A minibinder for Anaplasma marginale ribonuclease 3

The starting design was a 63-residue minibinder that laid two helices against the RNase III domain of ribonuclease 3 from Anaplasma marginale. All structures and binding outcomes here were computed predictions, and none was measured in an experiment.

Target: ALKIYEATGYQFRDLDLLLEALTHPRLSYKSAANYERLEFLGDAVLSMTVSEMLYRLFPDDDEGCLTRKRTALVRGSEVVEIARSIGLGELILMSGGERTCGGSDNPGTLENALEALIGAMYMDGG

Starting design: HLSRLEFAARIARLKARAGGSLESLAISHKFFSENGFSPADRRLFDRVMKRKGVTEEDLERAL

On the binder's first helix, Phe7, Ile11 and Leu14 covered a largely nonpolar surface that included target Ile82, Ile118, Met121 and Tyr122. On the second, Ile27, Lys30 and Phe31 gathered around target Leu57 and Phe58. Binder Arg4, Lys15 and Glu23 formed salt bridges with target Glu52, Glu78 and Arg68, respectively. Each candidate was made from, and compared with, the best design so far, called the parent.

Phe7Met replaced a ring that lay against target Val45, Thr49, Ile118, Met121 and Tyr122. The candidate ranked level with the parent and was not kept. Methionine retained Thr49, Met121 and Tyr122, suggesting that a flexible nonpolar chain could stand in for the ring.

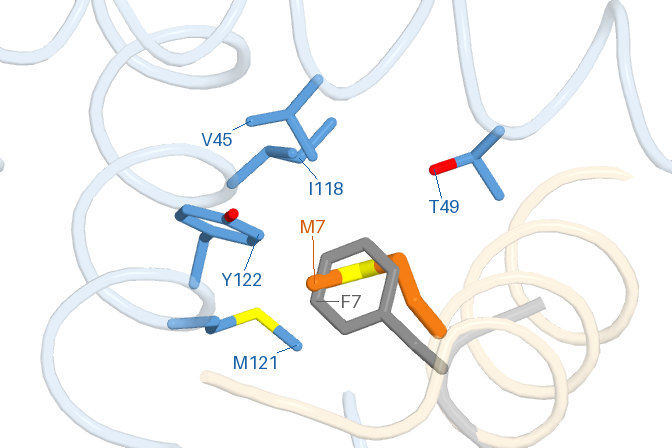
Phe7Met near target Thr49, Met121 and Tyr122, with the old side chain gray, the new one orange and target residues blue. In every panel, a dashed line is a polar contact in that particular model; the description keeps to bonds found in a majority of the models.

Phe7Tyr changed the same ring, together with Arg10Ile, where arginine had touched target Tyr10 and hydrogen-bonded to the backbone of Thr8 and Gly9. The ranking hardly moved, and the parent stayed. The tyrosine bonded to the backbone of target Met121 and Tyr122, while the isoleucine met Thr8, Tyr10 and Met121. These gains may have offset the lost contacts.

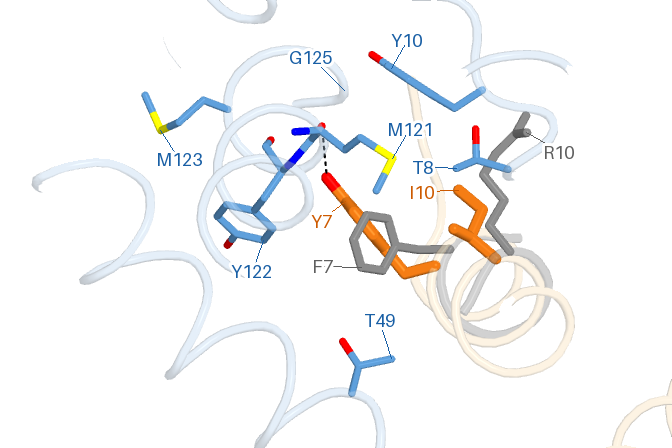
Phe7Tyr and Arg10Ile with target Thr8, Tyr10, Met121 and Tyr122.

Ser21Glu altered a loop residue that only grazed target Glu78. It ranked about the same and was set aside. The new carboxylate sat close to that of Glu78, but any repulsion was apparently mild, perhaps because a loop can adjust.

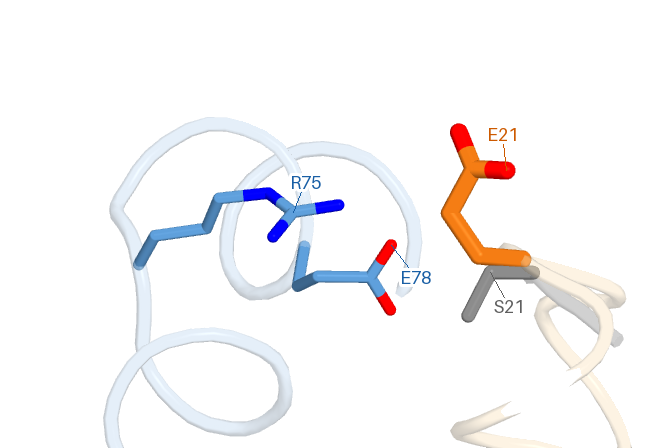
Ser21Glu beside target Arg75 and Glu78.

Phe7Arg put a charge in place of the ring by target Met121 and Tyr122, and Ala18Ser changed a residue resting on target Glu81 and Ile82. This pair also left the ranking essentially unchanged and was not retained. Arginine reached target Tyr122 and bonded to the backbone of Gly126, while serine kept alanine's partners. Binder position 7 seemed tolerant of quite different chemistry.

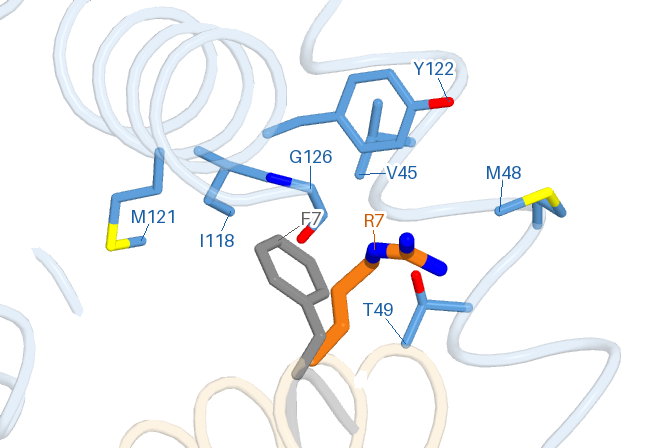
Phe7Arg among target Val45, Met121, Tyr122 and Gly126.

Leu2Glu, at a loop position with no consistent target contact, came with Arg10Pro, which removed the arginine bonded to target Thr8 and Gly9. The candidate ranked lower. Glutamate found no steady partner, and proline touched target Thr8 and Met121. Proline may have strained the first helix, although neither replacement was tried alone.

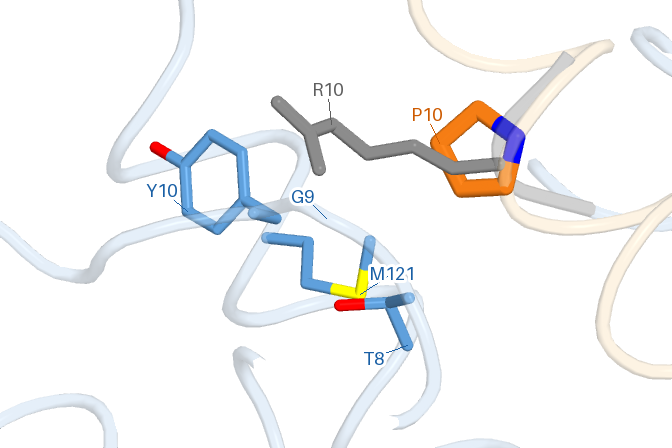
Arg10Pro with target Thr8, Gly9, Tyr10 and Met121.

Ser24Ile enlarged a second-helix residue that had only brushed target Leu73 and Glu78. It ranked below the parent. Isoleucine pressed against both, and binder Lys15 lost its salt bridge to Glu78. The added packing probably did not repay crowding a carboxylate and depriving it of its partner.

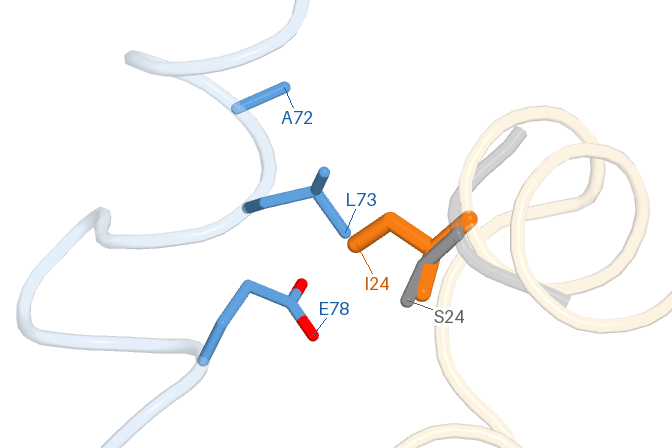
Ser24Ile near target Ala72, Leu73 and Glu78.

Phe7Tyr, at the patch around target Met121, was then paired with Glu23Ala, which removed the salt bridge to target Arg68. A lower ranking followed, and the binder could not be placed reliably. Since the tyrosine had been tolerated earlier, suspicion fell on the lost salt bridge, though there were no dependable contacts to confirm it.

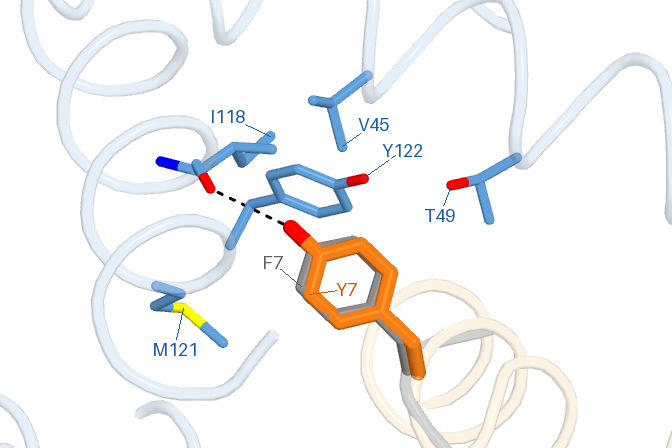
Phe7Tyr with target Val45, Thr49, Ile118, Met121 and Tyr122.

Ala12Leu lengthened a first-helix side chain that scarcely reached target Met53. It made no appreciable difference to the ranking and was not adopted. Leucine settled against Met53, but contacts elsewhere came and went, including the loss of binder Ile27 against target Leu54, so the changes may have cancelled out.

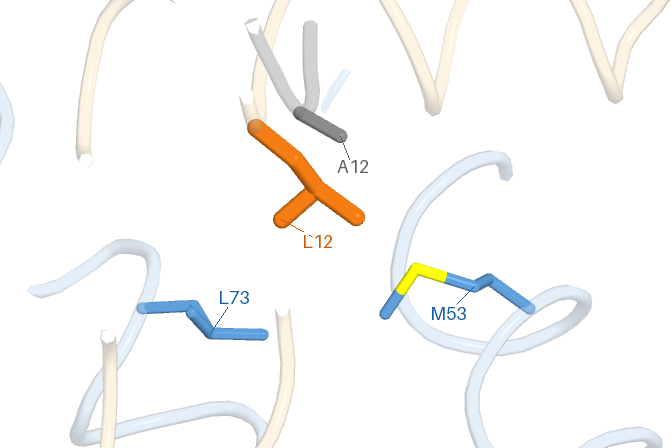
Ala12Leu beside target Met53 and Leu73.

Arg4Asn replaced the salt-bridge partner of target Glu52. The candidate ranked alongside the parent, which remained in place. Asparagine hydrogen-bonded to the same glutamate, so a neutral polar partner appeared sufficient there.

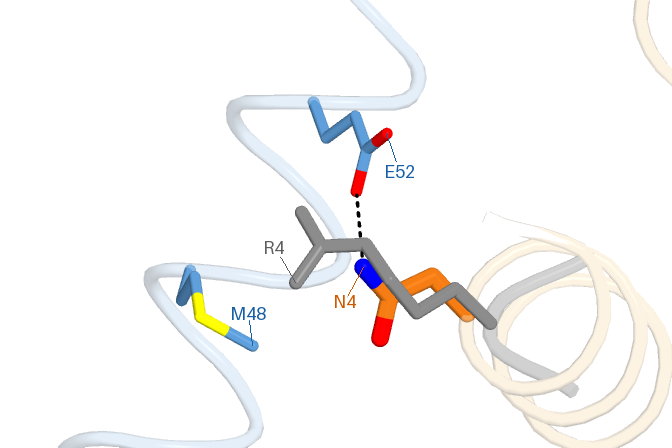
Arg4Asn with target Met48 and Glu52.

Leu14Phe and Glu34Leu changed one residue on each helix, the first lying against target Thr8 and Ile82 and the second against target Leu57. Together they ranked lower, with no trustworthy placement of the binder. The ring may have been too bulky for its site, but this pair could not separate the two effects.

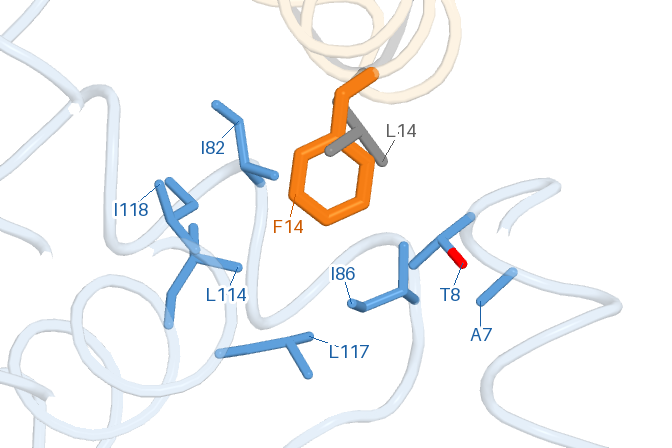
Leu14Phe among target Thr8, Ile82, Ile86 and Ile118.

Lys15Phe replaced a first-helix lysine that lay along target Leu73 and Ile82, bonded to the Leu73 backbone and paired with Glu78. This candidate ranked far higher and became the parent. The ring kept the packing with Leu73 and Ile82 and also reached target Leu46 and Val50, while binder Ser21 gained a hydrogen bond to Glu78. The lysine had apparently been sitting at a hydrophobic pocket it could not fill, and filling it seemed worth much more than the polar bonds given up.

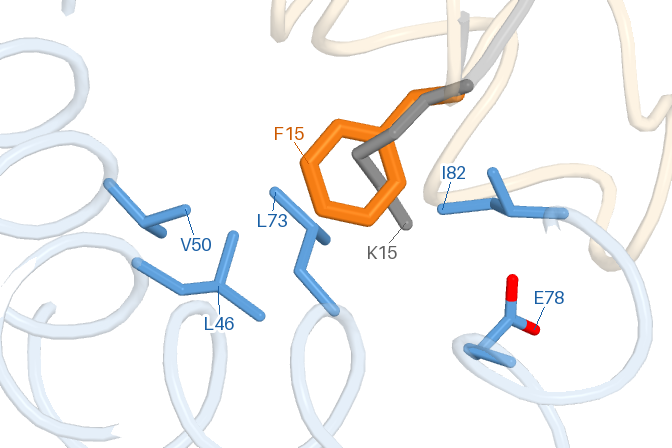
Lys15Phe with target Leu46, Val50, Leu73, Glu78 and Ile82.

Phe31Leu shrank a second-helix residue against target Met53 and Leu57, while Leu63Lys changed the binder's terminal residue, which rested on target Phe58. The pair ranked far lower than the new parent. Leucine still met both of the ring's partners, but lysine hardly reached Phe58. Thinner nonpolar cover of this patch was a likely cause, and either replacement could have contributed.

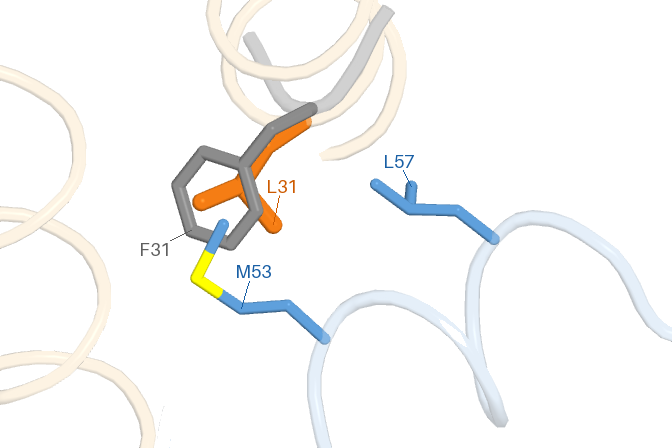
Phe31Leu beside target Met53 and Leu57.

Arg10Leu replaced an arginine that now touched target Tyr10 and Met121 and bonded to the Gly9 backbone. With it came Gly19Ala, at a loop position without steady target contact. The candidate ranked higher, and both replacements joined Phe15 in the parent. Leucine kept Tyr10 and Met121 without the hydrogen bond, and alanine found no regular partner. Leucine may have suited those nonpolar neighbors better, or alanine may have stiffened the loop, and the credit could not be divided.

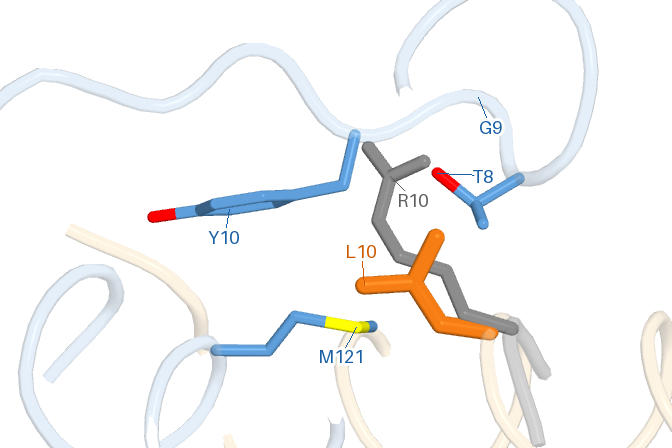
Arg10Leu near target Thr8, Gly9, Tyr10 and Met121.

Lys30Arg and Leu63Tyr altered two residues that lay on target Phe58, the lysine also touching target Leu57. They ranked lower. Both kept those partners, and arginine added a hydrogen bond to the Leu57 backbone, but binder Phe31 lost contact with Leu57. The larger side chains may have displaced packing that mattered more than the new bond.

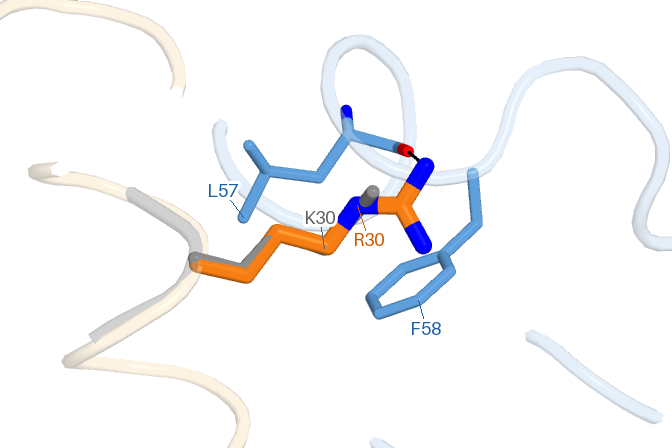
Lys30Arg with target Leu57 and Phe58.

Leu10Ile, at the contact with target Tyr10 and Met121, was combined with Glu34Leu, at the contact with target Leu57. The ranking held steady, so the parent was retained. Both new side chains kept their predecessors' partners. This tolerance of binder Leu34 suggested that Leu14Phe had been the greater burden in the earlier pair, although the parent was different then.

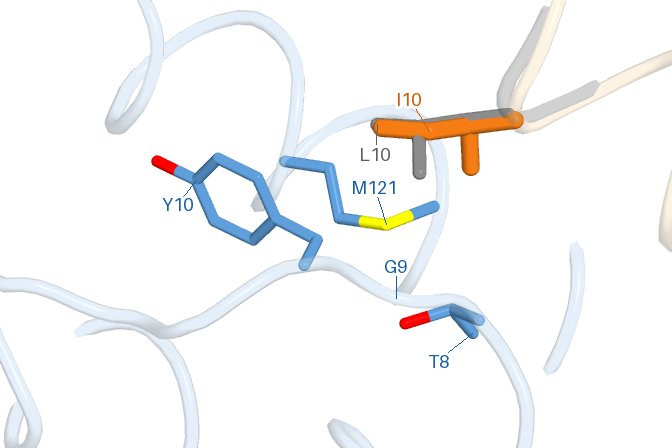
Leu10Ile with target Thr8, Gly9, Tyr10 and Met121.

Leu2Tyr changed a residue that by now lay against target Tyr10 and Gly125, with a hydrogen bond between its backbone and that of Gly125. Phe15Val accompanied it, removing the ring among target Leu46, Val50, Leu73 and Ile82. The result ranked far lower. Tyrosine preserved the leucine's contacts, whereas valine lost Leu46 and Val50 and only skimmed Leu73, Glu78 and Ile82. Binder Ser21 also lost its bond to Glu78. The emptied pocket was the likelier cause, consistent with the effect of Lys15Phe alone.

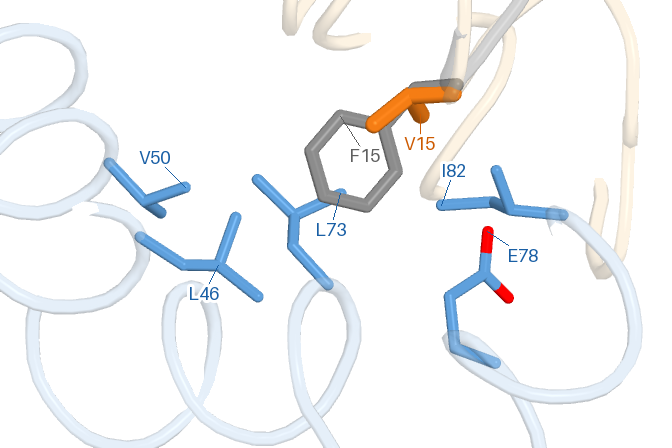
Phe15Val among target Leu46, Val50, Leu73, Glu78 and Ile82.

Leu2Asn and Arg4Asn replaced the leucine on target Tyr10 and Gly125 and the arginine that paired with target Glu52 close to the like-charged Arg56. The candidate ranked lower, and neither asparagine held a steady target contact. Arg4Asn alone had been neutral in the starting design, which pointed toward the loss of binder Leu2, or toward loosening both contacts at once.

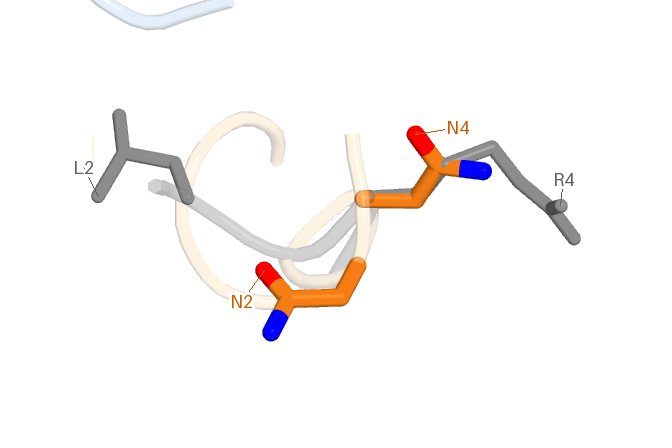
Leu2Asn and Arg4Asn, with the old binder laid onto the new pose and no target residue near enough to draw.

The best design overall carried Arg10Leu, Lys15Phe and Gly19Ala. It ranked far higher than the starting design, and its interface was predicted with confidence.

Final design: HLSRLEFAALIARLFARAAGSLESLAISHKFFSENGFSPADRRLFDRVMKRKGVTEEDLERAL

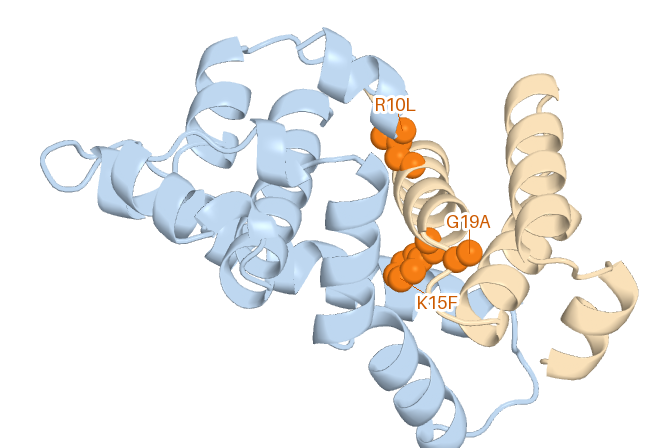
The final complex, with the target pale blue, the binder pale orange and side chains that differ from the start as orange spheres.

Above all, the predictions favored a large hydrophobic side chain at binder position 15, where phenylalanine reached target Leu46, Val50, Leu73 and Ile82. Leucine or isoleucine suited position 10, against target Tyr10 and Met121, in designs that also had alanine at 19. A nonpolar residue at position 2 appeared useful by target Tyr10 and Gly125. The favored designs also kept binder Ile27, Lys30, Phe31 and Leu63 over the patch formed by target Met53, Leu57 and Phe58, and binder Glu23 opposite target Arg68. Binder positions 4, 7, 12, 18, 21 and 34 each accepted some change without gain.

The predictions disfavored isoleucine at binder position 24, beside target Glu78. On the less certain evidence of paired replacements, they also argued against a small residue at 15, proline at 10, a ring at 14, a polar residue at 2, loss of the acid at 23, and either thinning or crowding the cover over target Leu57 and Phe58.